A minibinder against a ChrR-like cupin

The surface this binder covers is a patch of loops and strands on a ChrR-like cupin domain-containing protein from Pseudomonadota. Nothing here was measured: the structures and the effects on binding are all computed predictions.

Target sequence: MLELNADFSRPVVVRTAAMEWRSSPGAGVWRKRLELRGAAESGRVTSIVRYDAGSRFPPHEHPEGEEILVLEGILADEHGSYPAGTYLLNPEGFRHAPRSDQGCVLFVKLRQYPGSDRSHCEVDSNSATWQQSEPPGREVLPLYDEHGHRESMRLVRLAPGTRVPEHDHPGGEEIYVMAGSLADGQGTYEQGTWLRFPDGSRHQPFSDEGCTLYVKTGHLWDL

Starting binder, 64 residues: MTVEELEDIIFKLMDRLEDFTEEEQEAIEDLYQWYMKYGLTEPELEHQVKWLEKRVVGFEERVK

The predicted pose of the binder on its target:
Amino acid sequence: MLELNADFSRPVVVRTAAMEWRSSPGAGVWRKRLELRGAAESGRVTSIVRYDAGSRFPPHEHPEGEEILVLEGILADEHGSYPAGTYLLNPEGFRHAPRSDQGCVLFVKLRQYPGSDRSHCEVDSNSATWQQSEPPGREVLPLYDEHGHRESMRLVRLAPGTRVPEHDHPGGEEIYVMAGSLADGQGTYEQGTWLRFPDGSRHQPFSDEGCTLYVKTGHLWDL
Amino acid sequence: MTVEELEDIIFKLMDRLEDFTEEEQEAIEDLYQWYMKYGLTEPELEHQVKWLEKRVVGFEERVK
Repeated sequence: MLELNADFSRPVVVRTAAMEWRSSPGAGVWRKRLELRGAAESGRVTSIVRYDAGSRFPPHEHPEGEEILVLEGILADEHGSYPAGTYLLNPEGFRHAPRSDQGCVLFVKLRQYPGSDRSHCEVDSNSATWQQSEPPGREVLPLYDEHGHRESMRLVRLAPGTRVPEHDHPGGEEIYVMAGSLADGQGTYEQGTWLRFPDGSRHQPFSDEGCTLYVKTGHLWDL
Repeated sequence: MTVEELEDIIFKLMDRLEDFTEEEQEAIEDLYQWYMKYGLTEPELEHQVKWLEKRVVGFEERVK
């Protein structure tokens, strides 16, 4: 099995807008793979996934969990309808039959949330209350932070001109730029850029135009 | 080809995985993981056979 961006001790930057969509075994299901680590039967995957209009999947479970952030369009299943800006964590044992009548684009992580003790999570960022944070101009929307598990996920919004003071990230940091742009001393990262920084990395990000980010921390301790 | 025939082929390909190039192995494993998660259904069969043939040329003969 080929691995992709599997060395968690190295920083990674992937500009997904420049990637080609690749076909999959599912008709109308297209992928941009960002991260692939482990054996075939237990591999961890991070991808951008596109479902063409009319896509449907049979009922299935999520070994070691499935995390979804809806980037465009609408994803649905028998439990609800999930427009762009909706976050889902489908824990191990959760079963559903997803579909997308009009099509959608998703940020997806598979097999990264083992354990039967995790809660199902659903957050619609379009109706949720964002919290002011430090520094001024930074807002946070908590997505997943559950006692007994190291990793946590949130959305972060930076107003134009916001500079985040230099800091480190125990357990690493992973970012997907959902809107706007983010920058640091190493470059500028426009919408669709995926970034991953090892345990203990330090950086001072800023956003001249403002941005909205998916941020995951605490999952890279064993680097 | 039938759903049952493709199921049999997927398992045979996995049994002989090291006989294939790394790119071919990736395709075989991708289809195997899809099968383990979603199964195979008649509406998807034509797509899956074509998808696999593009990536593992002659797969049906190569498992005999």

The binder's second and third helices lie against the target loop Ser23-Ser24-Pro25-Gly26-Ala27, and the second also reaches target Arg31, Arg33, Phe57 and His60. Each step modifies the parent sequence, meaning the best design so far, and is compared with it.

The binder with Glu29Lys and Tyr38Ala should bind far less avidly than the parent sequence. On helix 2, Glu29 rests against target Met1 and Ala40, and Tyr38 against target Phe57, Pro58 and His60. The variant cannot be placed reliably, and either the charge reversal or the missing ring could be responsible.

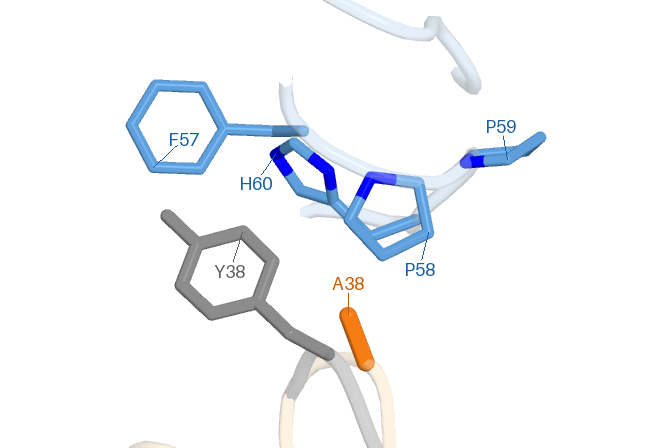
Tyr38Ala is overlaid on the parent pose near target Phe57, Pro58 and His60, with the old side chain gray, the new one orange and target residues blue. Throughout, dashed lines are the polar contacts of just the one model drawn; the description keeps to bonds found in a majority of the models.

Leu31Ala gives a predicted loss in affinity. This helix 2 leucine lies against target Pro25, which alanine scarcely reaches. Binder Gln48 also loses its hydrogen bond to that proline's backbone, and binder Glu22 its contact with target Leu2, suggesting that bulk here helps seat both helices.

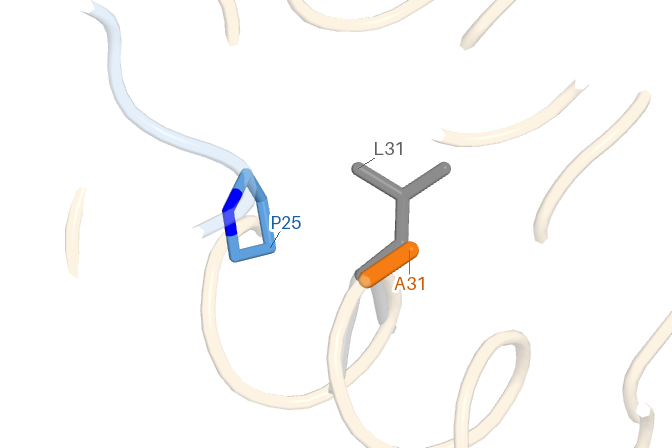
Leu31Ala is shown beside target Pro25.

I'd call Leu31Phe with His47Tyr a predicted winner, and both are carried forward. Phe31 still meets target Pro25, while Tyr47, on helix 3, keeps the histidine's hydrogen bond to the target Ser24 backbone and its packing along Pro25 to Ala27. Larger rings may cover this loop better, but neither substitution can be credited alone.

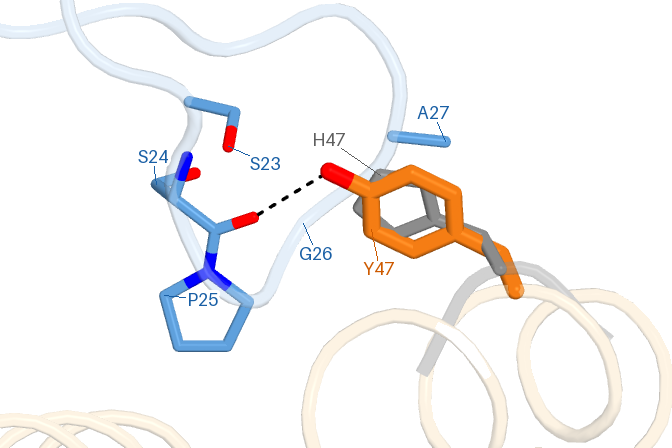
His47Tyr is shown along target Ser23 to Ala27.

Relative to the parent sequence, Gln48Asn is predicted to disfavor complex formation. Both amides hydrogen-bond from helix 3 to the backbone of target Pro25, so the contacts don't explain the loss. Perhaps the shorter asparagine makes the bond with poorer geometry.

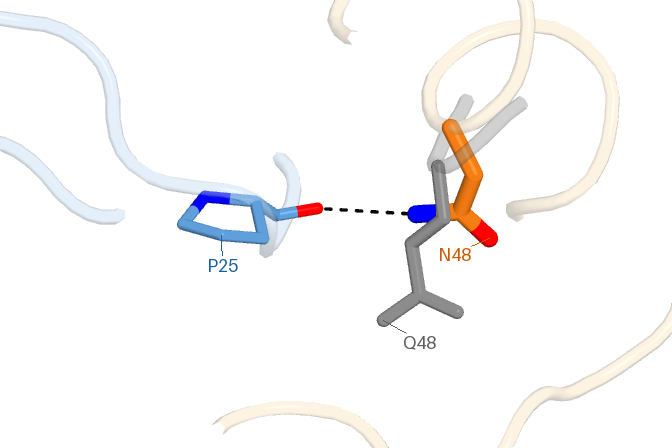
Gln48Asn is shown with target Pro25.

Trp51Tyr is expected to make a much looser binder. The helix 3 tryptophan hydrogen-bonds to target Ser23 and the Ser24 backbone while covering Ser24 and Pro25. With tyrosine no dependable binding mode emerges, plausibly because a phenol cannot reproduce the indole's broad face and donor position.

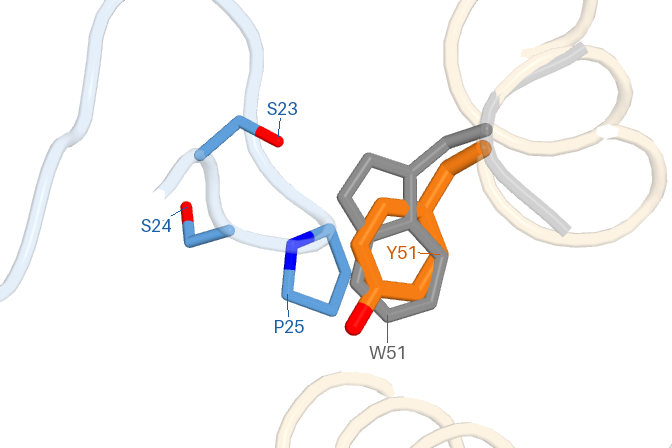
Trp51Tyr is overlaid on the parent pose beside target Ser23, Ser24 and Pro25.

For Glu26Arg, the computed verdict is strongly destabilizing for binding. Glu26, on helix 2, only grazes target Leu2, yet the variant has no well-defined position on the target. That contact explains little, though repulsion between the new arginine and nearby target Arg33 is a possibility.

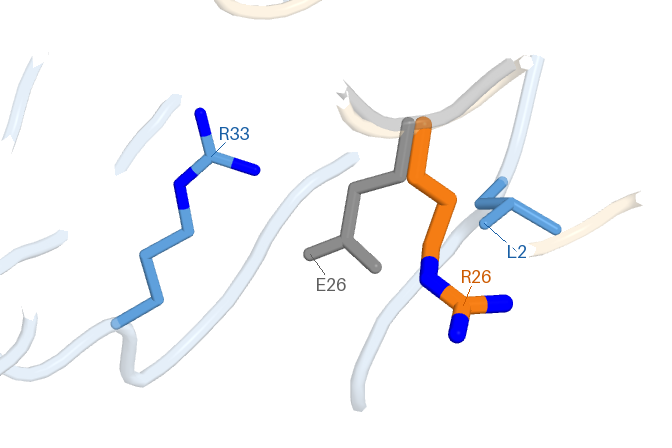
Glu26Arg is overlaid on the parent pose near target Leu2 and Arg33.

The binder with Glu26Ala and Glu44Trp is predicted to bind far less avidly. Ala26 brushes target Leu2 as the glutamate does, and Trp44, on helix 3, packs against target Gly26 and Ala27, which Glu44 only skims. The contacts don't account for the drop, which could reflect the lost negative charges or an awkwardly large ring.

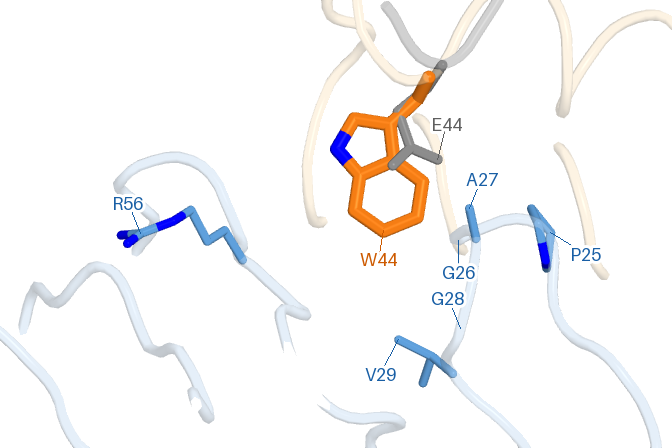
Glu44Trp is shown near target Pro25 to Val29 and Arg56.

The next step, Phe31Lys, gives a large predicted loss in affinity. The ring against target Pro25 is gone, and the model finds no convincing complex. Together with the alanine result, this suggests that binder position 31 needs nonpolar bulk, and that a charge is costly to bury there.

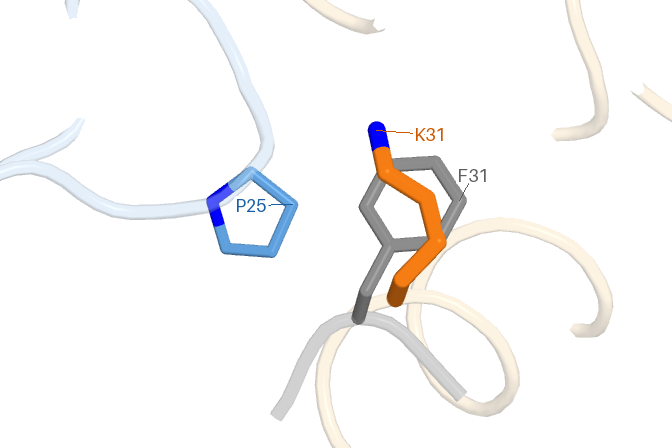
Phe31Lys is shown next to target Pro25.

I'd call Glu44Gln a winner for modelled binding, and it joins the parent sequence. Where glutamate skims target Pro25 to Ala27, glutamine settles against Ala27 and hydrogen-bonds to its backbone. A neutral amide, able to donate as well as accept hydrogen bonds, probably suits this backbone better than a carboxylate.

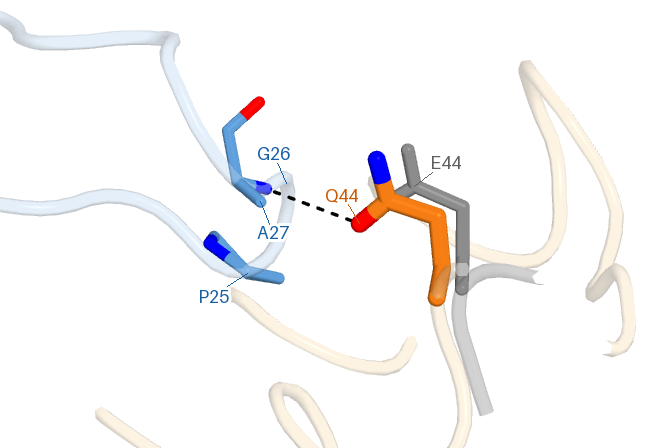
Glu44Gln is shown with target Pro25, Gly26 and Ala27.

In the model, Glu26Leu with Asp30His seems to strongly disfavor complex formation. In the parent sequence, Glu26 now rests on target Leu2, while Asp30, a turn along helix 2, touches target Pro25 and forms salt bridges with target Arg31 and Arg33. The variant cannot be positioned with confidence. Losing those bridges is a likely cause, but the earlier variants at position 26 also fare badly, so the blame can't be assigned.

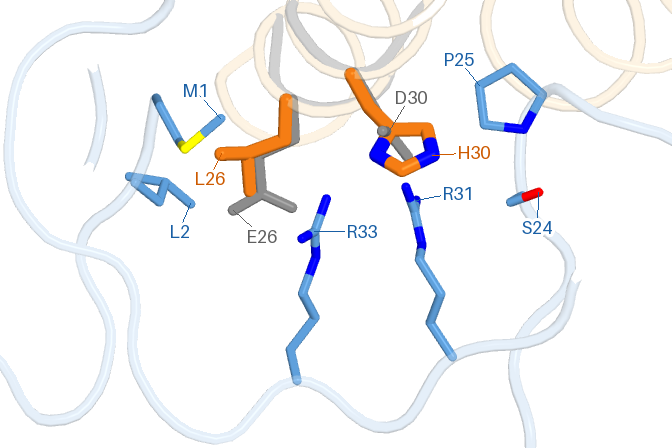
Asp30His and Glu26Leu are overlaid on the parent pose near target Leu2, Pro25, Arg31 and Arg33.

Trp34Leu with Tyr38Asn is expected to make the binder much looser. From helix 2, Trp34 spans target Pro25, Gly26, Val29 and Phe57, and Tyr38 continues across target Phe57, Pro58 and His60. Without the two rings no reliable complex appears, presumably because smaller side chains leave this surface unfilled.

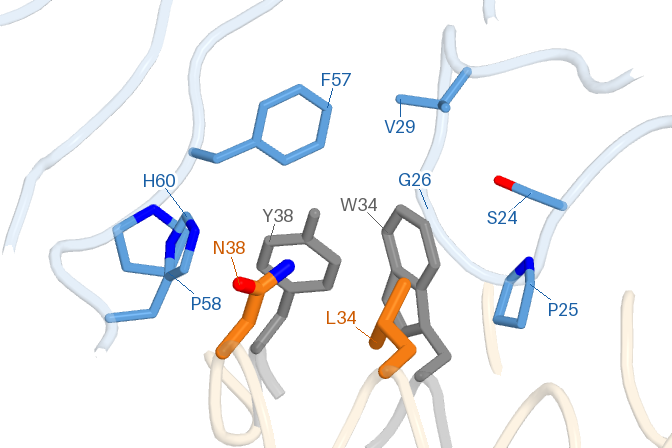
Trp34Leu and Tyr38Asn are shown with target Pro25, Val29, Phe57 and His60.

For Lys54Glu, the computed verdict is roughly neutral for binding, and the parent sequence keeps its lysine. Neither side chain makes a lasting target contact from this helix 3 position, which probably explains why the charge reversal is tolerated.

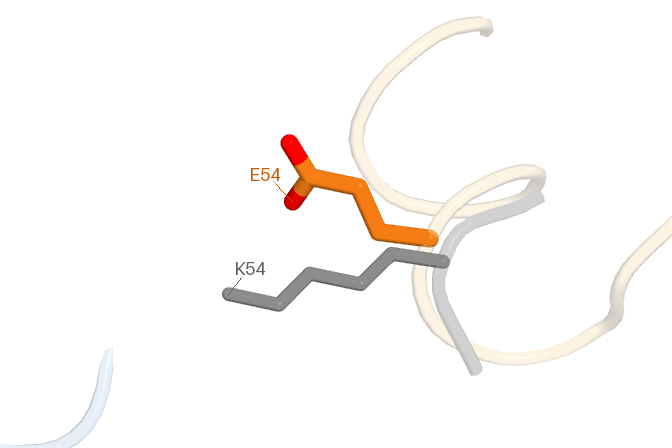
Lys54Glu is shown with no target residue close enough to draw.

The binder with Trp34Ile alone should, by prediction, bind far less avidly. Isoleucine retains contact with target Pro25 but gives up Gly26, Val29 and Phe57. Since binder Tyr38 is intact, this step isolates the tryptophan: hydrophobicity appears insufficient without the indole's reach across the site.

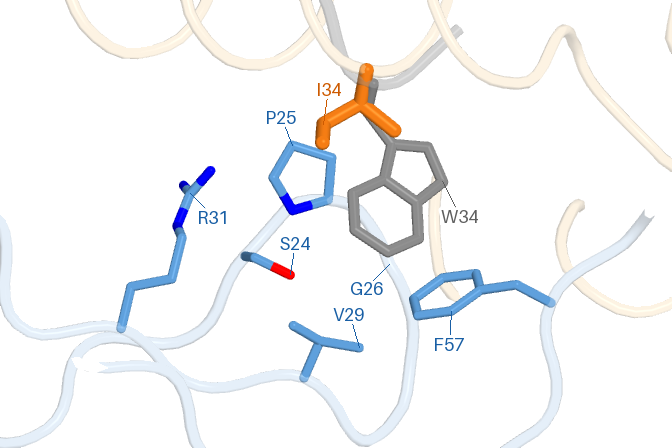
Trp34Ile is shown among target Pro25, Gly26, Val29 and Phe57.

Lys37Tyr gives a predicted gain in affinity and is carried forward. The helix 2 lysine touches target His60 and forms a salt bridge with target Glu66. Tyrosine instead nestles against target His62, Pro63, Leu110 and Arg111, hydrogen-bonding to the backbone of Pro63 and Gly65. A ring with a polar tip seems to be worth more here than the ion pair.

The neighbors shift too. Binder Tyr32 and Met36 pick up target Ala40 and Glu41, respectively, and binder Gln33 moves its hydrogen bond from the target Ala40 backbone to target Arg33. Binder Glu29 lets go of target Ala40, and binder Tyr38 of target Pro58.

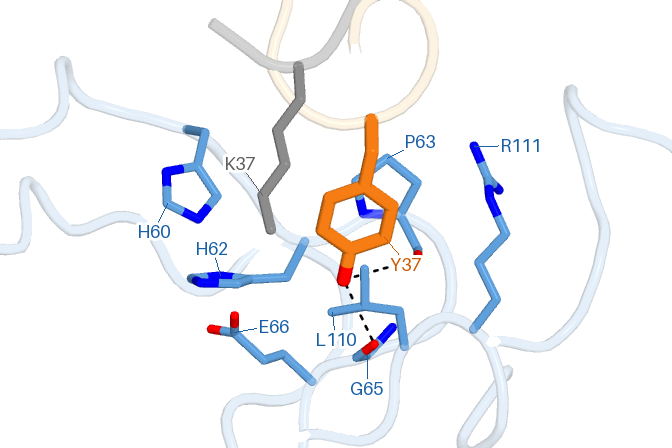
Lys37Tyr is shown with target His60, His62, Pro63, Gly65, Glu66, Leu110 and Arg111.

I'd call Gln33Leu with Arg55Tyr a predicted loser. On helix 3, Tyr55 preserves the arginine's hydrogen bond to target Ser23. On helix 2, Leu33 still meets target Ala40 but cannot hydrogen-bond to target Arg33. Binder Met36 also loses target Glu41 and Arg111, and binder Tyr37 loses target His62. That pattern hints at the leucine, though neither substitution is tested alone.

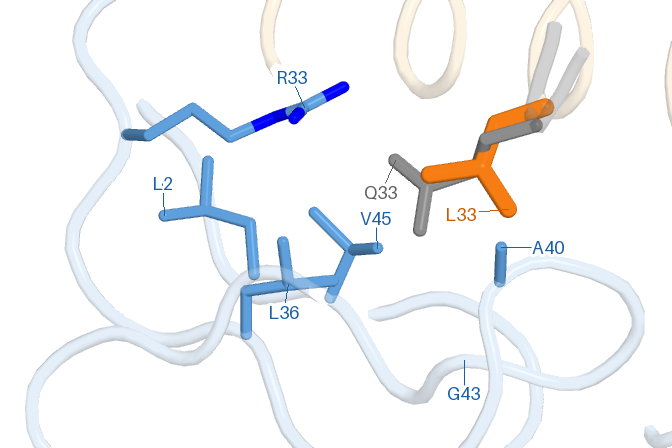
Gln33Leu is shown near target Arg33, Leu36, Ala40 and Val45.

The best design overall carries Leu31Phe, Lys37Tyr, Glu44Gln and His47Tyr. It is predicted to bind far better than the starting binder, with a confidently modelled interface.

Final binder: MTVEELEDIIFKLMDRLEDFTEEEQEAIEDFYQWYMYYGLTEPQLEYQVKWLEKRVVGFEERVK

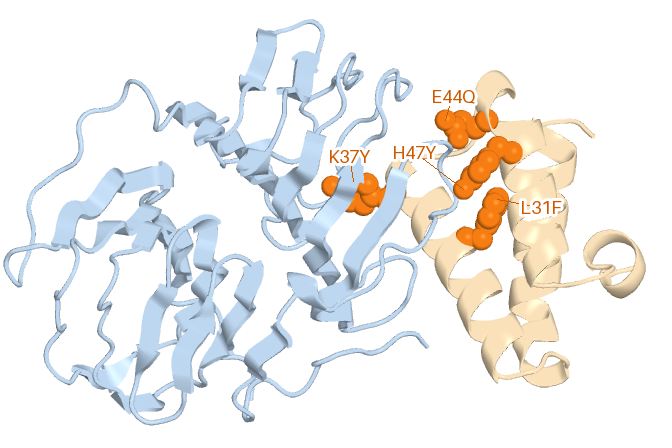
The final complex is shown with the target pale blue, the binder pale orange and the side chains that differ from the start as orange spheres.

The predictions favor a binder that surrounds the target's Pro25 loop with large rings: tryptophans at binder positions 34 and 51, and Phe31 and Tyr47 as a pair. They favor glutamines at 44 and 48 to hydrogen-bond to that loop's backbone, and tyrosine at 37 to pack and hydrogen-bond around target Pro63. Keeping binder Glu26 and Asp30 acidic near the target's arginines, Gln33 polar and Tyr38 aromatic also looks sensible, although that evidence comes mostly from paired substitutions. They argue against shrinking the side chains around the loop, or putting positive charge at binder positions 26 or 31.